Nanobody substitutions at the NrdH-redoxin interface

The target was NrdH-redoxin from Methanospirillum, a small thioredoxin-like protein, and the sequence used may cover a single domain of it. The site spanned several loops and adjoining helices.

Target sequence: MKDGAGFIVYTLEFCPRCEILKEYLESQGIRFSIADMSSAASLTELRVNGVFVQEAPVLQMGKKFLTSKELFGGSDTVNESAIAALQ

Starting nanobody (VHH), 126 residues: EVQLVESGGGLVQAGGSLRLFCAASGFISIFNTDAWLRQAPGKRREWVADINYRGRLIYADSVKDRFTISRDNAKNTVSLQMNSLKPEDTAIYFCARIDINPRRGKSDAGVLDDYWGQGTQVTVSS

Numbering ran sequentially along each chain, with no antibody scheme. Initially, the binder's CDR3 loop lay against target Leu12, Phe14, Leu43 and Gln54 to Ala56, while CDR2 and the framework met target Glu13 and the helix around Ala40. All structures were predictions, and binding effects were computed from them rather than measured. Each variant was made from, and compared with, the working design, meaning the best one so far.

1. Isoleucine in place of Thr33 and arginine in place of Asp114 were predicted to be strongly deleterious. No reliable pose emerged. Thr33 had only grazed target Ser38, but Asp114 had formed a salt bridge with target Arg47. Charge reversal plausibly turned that attraction into repulsion, although it was not tested alone.

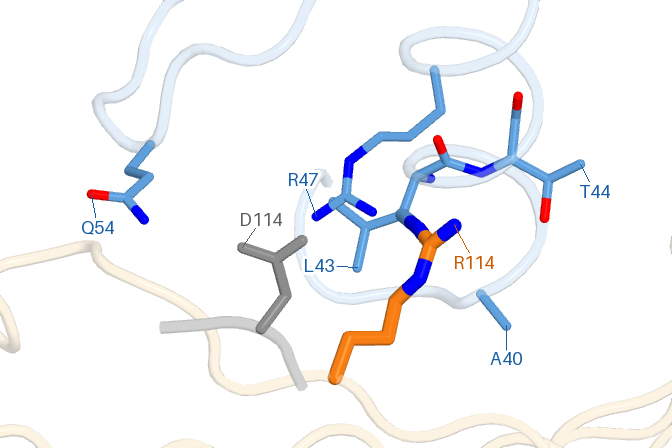
Arginine in place of Asp114 near target Leu43, Arg47 and Gln54, with the old side chain gray, the new one orange and target residues blue. Only one of the repeated predictions is pictured each time, with dashes for its possible hydrogen bonds; only those that persist from model to model count as bonds in the text.

2. With threonine in place of Ala35 and leucine in place of both Asp50 and Tyr53, the modelled interaction got much weaker. The binder could not be placed with confidence. Asp50 had hydrogen-bonded to the backbone of target Ala40, and Tyr53 to target Glu13, roles that a leucine side chain cannot fill.

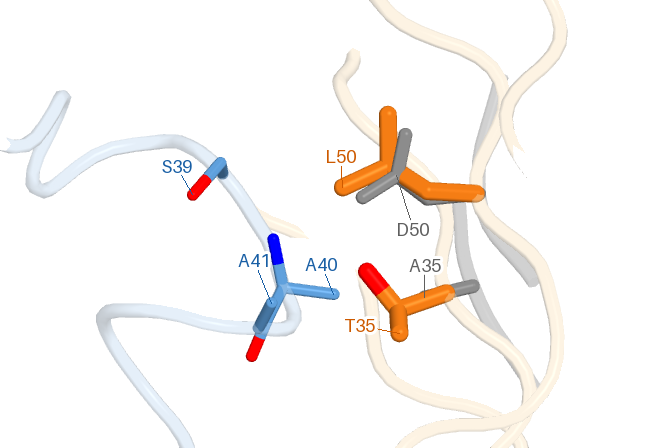
Leucine in place of Asp50 and threonine in place of Ala35, overlaid on the earlier pose beside target Ser39, Ala40 and Ala41.

3. Histidine in place of both Ala35 and Arg54 was predicted to impair binding. His35 gained hydrogen bonds to the target backbone at Ser38 and Ala40, but the salt bridge from position 54 to target Glu13 disappeared. Binder Arg44, Ile98 and Leu112 also lost contacts, suggesting that the added bulk at position 35 disturbed the fit.

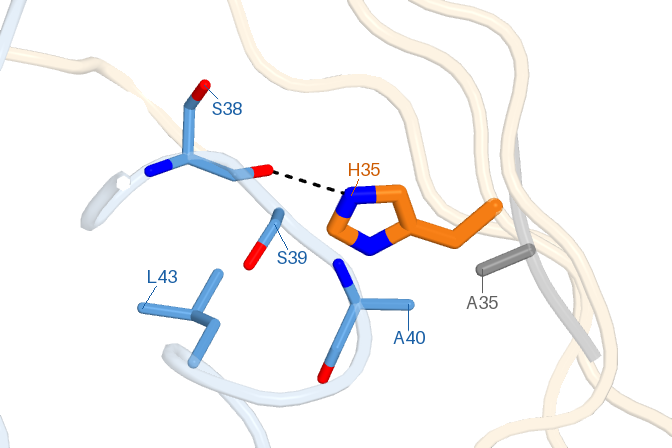
Histidine in place of Ala35, with target Ser38, Ser39, Ala40 and Leu43.

4. Proline in place of Arg103 and arginine in place of Val111 were predicted to be beneficial, and both entered the working design. Pro103 rested against target Phe14, whereas Arg103 had lacked a steady partner. Arg111 only brushed target Gln54 and Glu55, where valine had packed. Proline's nonpolar, rigid ring may have helped, but the substitutions were not separated.

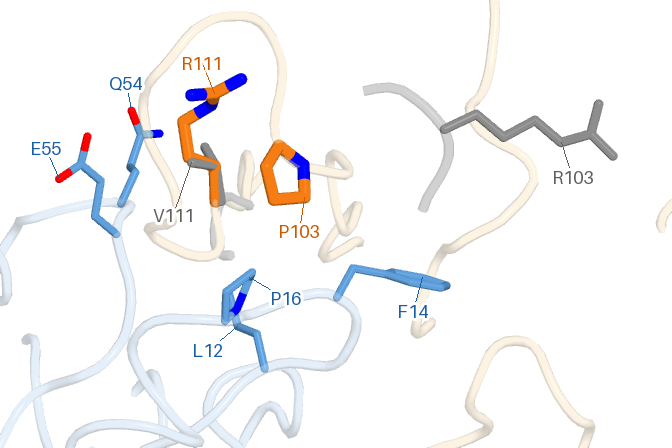
Arginine in place of Val111 and proline in place of Arg103, with target Phe14, Gln54 and Glu55.

5. Tyrosine in place of Asn32 and asparagine in place of Arg111 weakened the modelled interaction. Neither new residue engaged the target steadily, the light contacts of Arg111 vanished, and the pose changed. Such small local differences did not clearly explain the result.

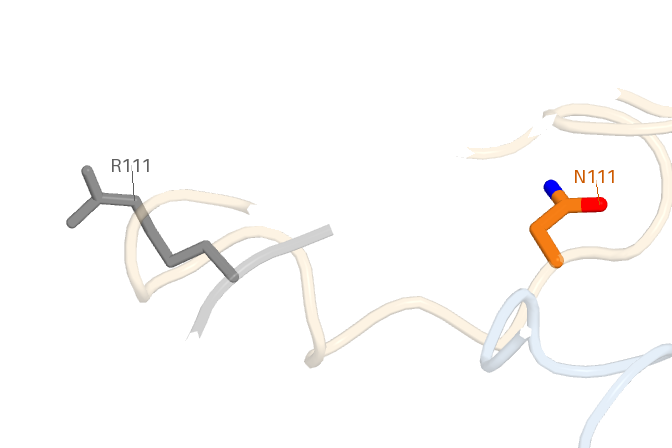
Asparagine in place of Arg111, with the old binder overlaid on the new pose and no target residue near enough to draw.

6. Tyrosine in place of Phe31, leucine in place of Asp108 and glutamate in place of Asp114 were predicted to improve binding, and all were kept. Leu108 preserved packing with target Pro16 and Asp76 and a backbone hydrogen bond with Arg17, while probably relieving repulsion from Asp76. Tyr31 still met target Phe14, and Glu114 still paired with target Arg47. Elsewhere, binder Asp50 gained a hydrogen bond to target Ser39 and Ile100 reached target Glu13, while Leu37 left target Thr44.

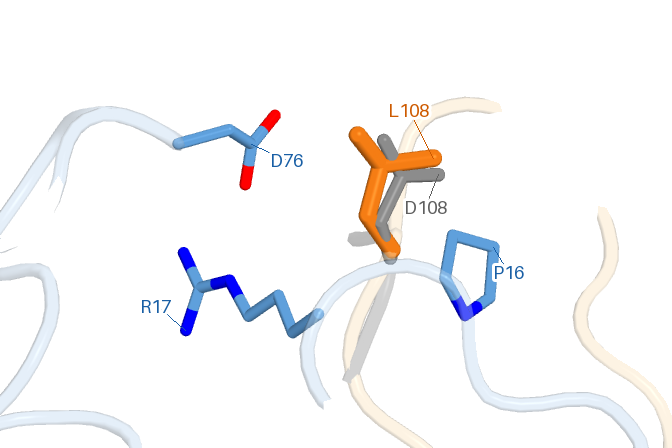
Leucine in place of Asp108, with target Pro16, Arg17 and Asp76.

7. Glutamine in place of Tyr31 and aspartate in place of Leu112 were predicted to impair binding severely. The complex had no dependable pose. Leu112 had nestled among target Leu12, Met37 and Leu43, a nonpolar patch where burying a carboxylate would probably be costly.

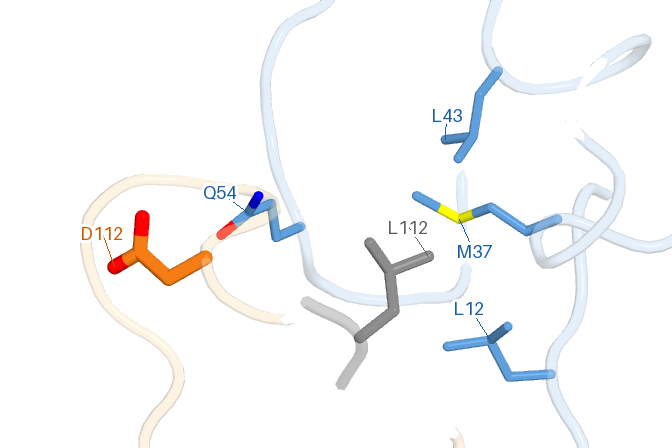
Aspartate in place of Leu112, overlaid on the earlier pose beside target Leu12, Met37, Leu43 and Gln54.

8. Leucine in place of Ala35 and lysine in place of Gly110 made the modelled interaction far weaker. The binder's placement became uncertain. Gly110 had bonded backbone to backbone with target Ala56, and Ala35 had sat near target Ala40, so either larger side chain may have lacked room.

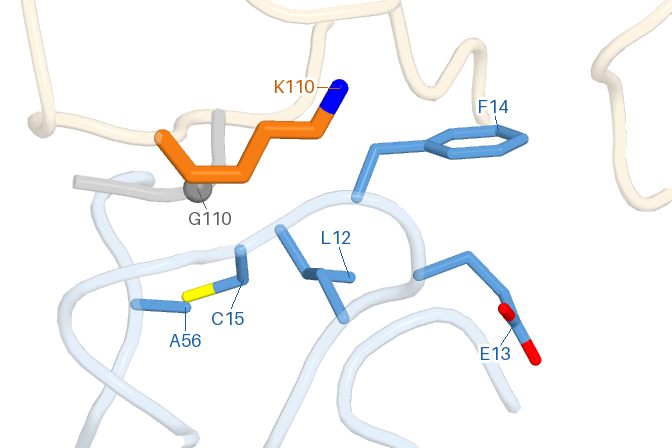
Lysine in place of Gly110, with target Leu12 to Cys15 and Ala56.

9. Aspartate in place of Ser107 and serine in place of Ala109 were predicted to be neutral and were not kept. Asp107 formed a salt bridge with target Arg17, and Ser109 added hydrogen bonds to target Arg17 and Ser68. Repulsion between Asp107 and target Glu55, or the cost of stripping water from polar groups, may have offset these gains.

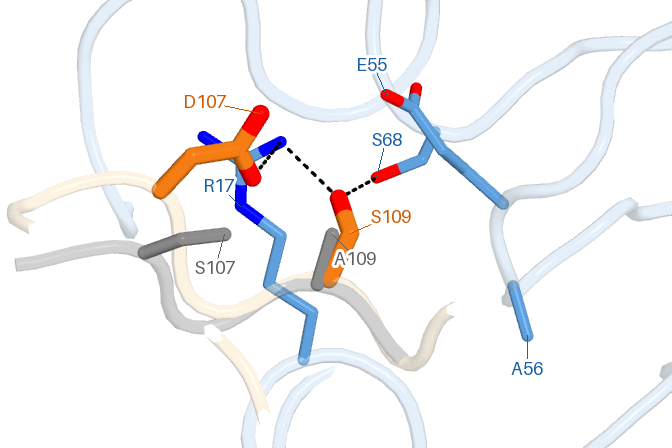
Serine in place of Ala109 and aspartate in place of Ser107, with target Arg17, Glu55 and Ser68.

10. The variant with arginine in place of Thr33, tyrosine in place of Ala109 and asparagine in place of Gly110 was predicted to bind much more weakly. Arg33 paired with target Asp36, Tyr109 reached target Arg17, and Asn110 bonded to the target backbone at Glu13 and Phe14. However, binder Asp50 lost target Ser39 and Ile98 lost target Ala40, so the larger residues may have unseated existing contacts.

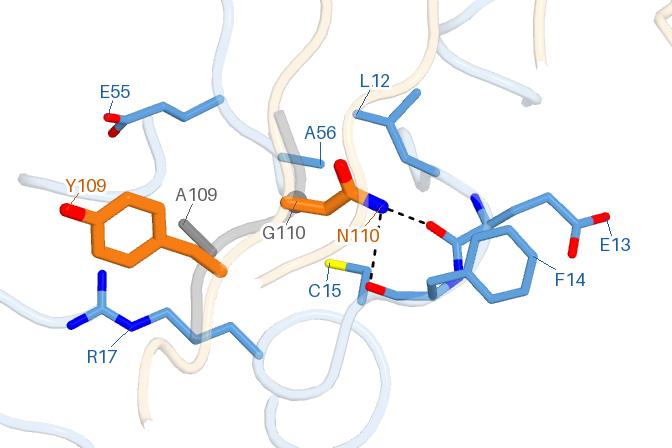
Asparagine in place of Gly110 and tyrosine in place of Ala109, with target Leu12 to Cys15, Arg17 and Glu55.

11. Arginine in place of Asp50 and proline in place of Gly110 were predicted to be highly deleterious. Arg50 gained a salt bridge with target Asp36 but gave up the hydrogen bonds to target Ser39 and Ala40. Pro110 pressed against target Leu12, Phe14 and Cys15, while binder Thr33, Ile98 and Ile100 lost contacts. Again, new contacts apparently failed to replace the original fit.

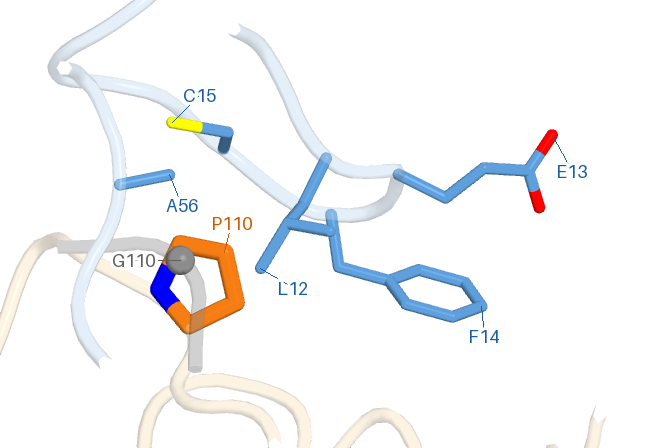
Proline in place of Gly110, with target Leu12 to Cys15 and Ala56.

12. Glutamine in place of Tyr53 and leucine in place of Ile58 left predicted binding about the same, and the working design stood. Gln53 hydrogen-bonded to target Glu13, which tyrosine had only skimmed in this design, but binder Ile100 lost its packing there. Position 58 gave up a marginal contact with target Ser39.

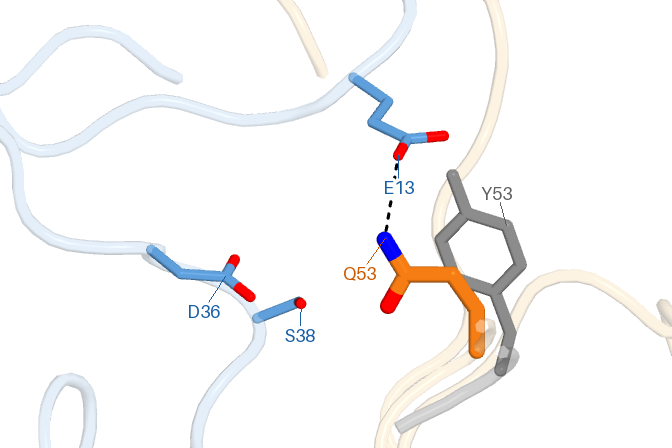
Glutamine in place of Tyr53, with target Glu13, Asp36 and Ser38.

13. With serine in place of Ile58, threonine in place of Ala109 and proline in place of Arg111, the modelled interaction weakened sharply. No trustworthy pose remained. Ile58 and Arg111 had touched the target only lightly, and Ala109 had packed against target Glu55. Proline may have distorted the backbone between binder Gly110 and Leu112, which both hydrogen-bonded to the target.

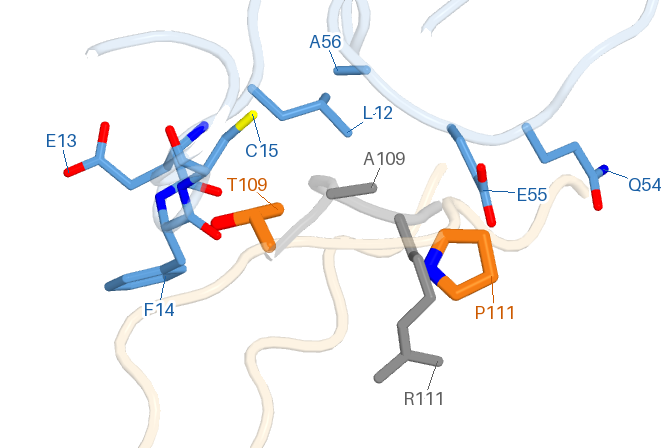
Threonine in place of Ala109 and proline in place of Arg111, overlaid on the earlier pose beside target Leu12 to Cys15 and Gln54 to Ala56.

14. Glutamine in place of Tyr31 and serine in place of Leu112 were predicted to be deleterious. Gln31 still lay against target Phe14. Ser112 kept the backbone bond with target Gln54 but no longer reached Met37 or Leu43, the likelier cause. Variant 7 differed only in having aspartate at 112, so serine was the better tolerated of the two.

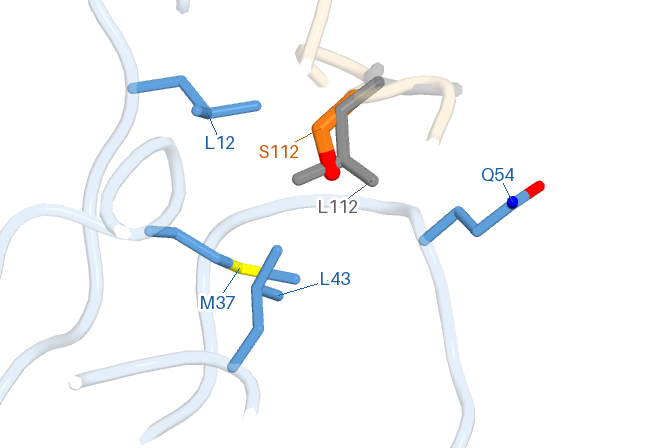
Serine in place of Leu112, with target Leu12, Met37, Leu43 and Gln54.

15. Isoleucine in place of Asn101 and lysine in place of Asp113 made the modelled interaction stronger, and both joined the working design. Asp113 had only grazed target Gln54, and neither new residue held a steady target contact, so the contacts did not explain the gain.

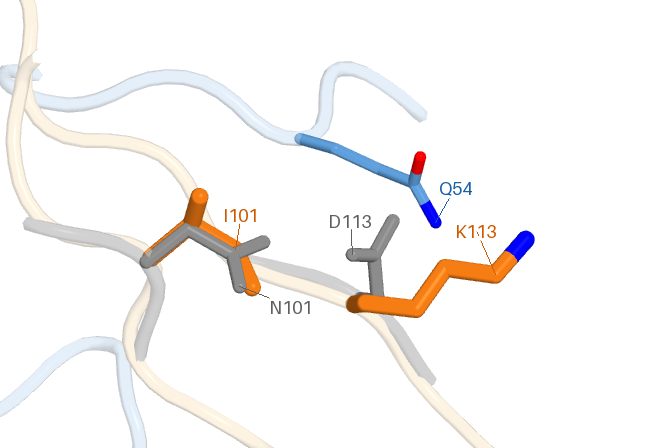
Lysine in place of Asp113 and isoleucine in place of Asn101, with target Gln54.

16. Alanine in place of Asp99, leucine in place of Ile101 and threonine in place of Ala109 were predicted to be neutral and were not carried forward. Positions 99 and 101 stayed without steady partners, and Thr109 met target Glu55 as alanine had. Binder Pro103 lost its packing with target Phe14, suggesting that this contact was dispensable here.

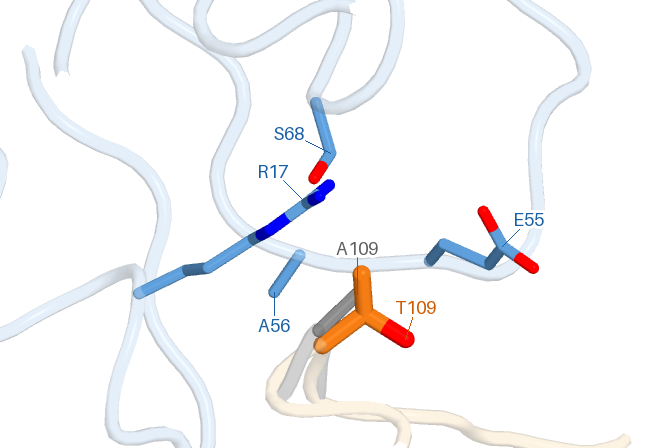
Threonine in place of Ala109, with target Arg17, Glu55, Ala56 and Ser68.

17. Tryptophan in place of Asp50, serine in place of Tyr53 and glutamine in place of Ile98 were predicted to impair binding greatly. Trp50 spread over target Asp36 and Ser38 to Ala40, bonding to the Ser38 backbone instead of Ser39 and Ala40. Ser53 fell short of target Glu13. Binder positions 98, 112 and 114 all lost target Leu43, pointing to a disrupted nonpolar core.

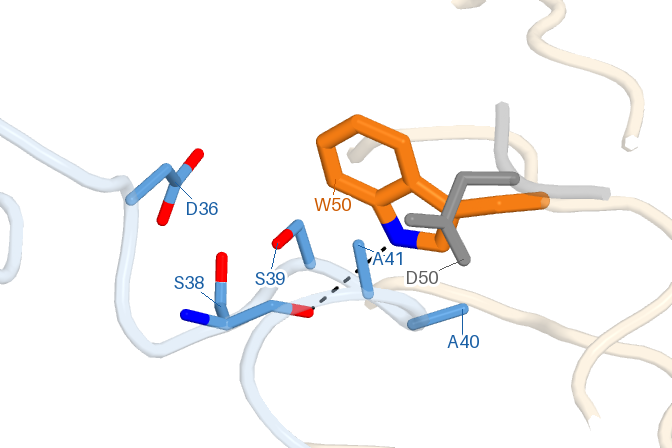
Tryptophan in place of Asp50, with target Asp36 and Ser38 to Ala41.

The best design overall was variant 15, which combined Tyr31, Ile101, Pro103, Leu108, Arg111, Lys113 and Glu114. Its predicted binding was far better than that of the starting nanobody, and its interface was modelled with confidence.

Final sequence: EVQLVESGGGLVQAGGSLRLFCAASGFISIYNTDAWLRQAPGKRREWVADINYRGRLIYADSVKDRFTISRDNAKNTVSLQMNSLKPEDTAIYFCARIDIIPPRGKSLAGRLKEYWGQGTQVTVSS

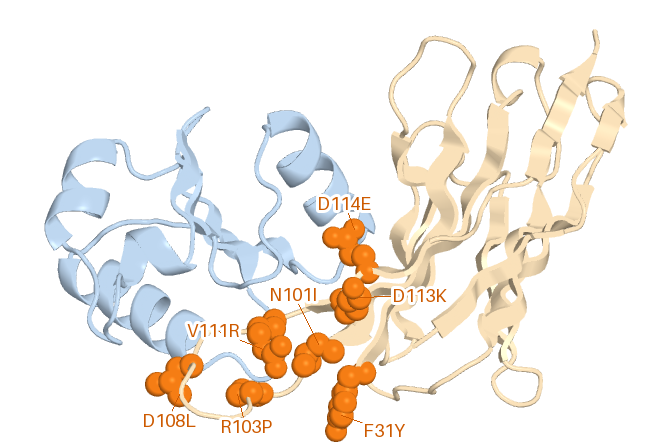
The whole final complex, with the target pale blue, the binder pale orange and side chains that differ from the start as orange spheres.

The predictions favored a nonpolar core, with binder Leu112 against target Leu12, Met37 and Leu43, flanked by binder Ile98 and Trp47 around target Ala40. They also favored aspartate at binder position 50 for hydrogen bonds to target Ser39 and Ala40, an acid at 114 facing target Arg47, and uncharged leucine at 108 beside target Pro16 and Asp76. Backbone hydrogen bonds from binder 108, 110 and 112 secured CDR3, and rings at 31 and 103 met target Phe14. Binder positions 53, 107 and 109 accepted some polar replacements.

Although substitutions came in groups, the predictions argued against enlarging binder Ala35 or Gly110, putting polar residues at 98 or 112, placing bulk at 50, introducing proline at 111 or reversing the charge at 114. Extra hydrogen bonds and salt bridges brought no predicted benefit when the established fit around target Ala40 and Leu43 was lost.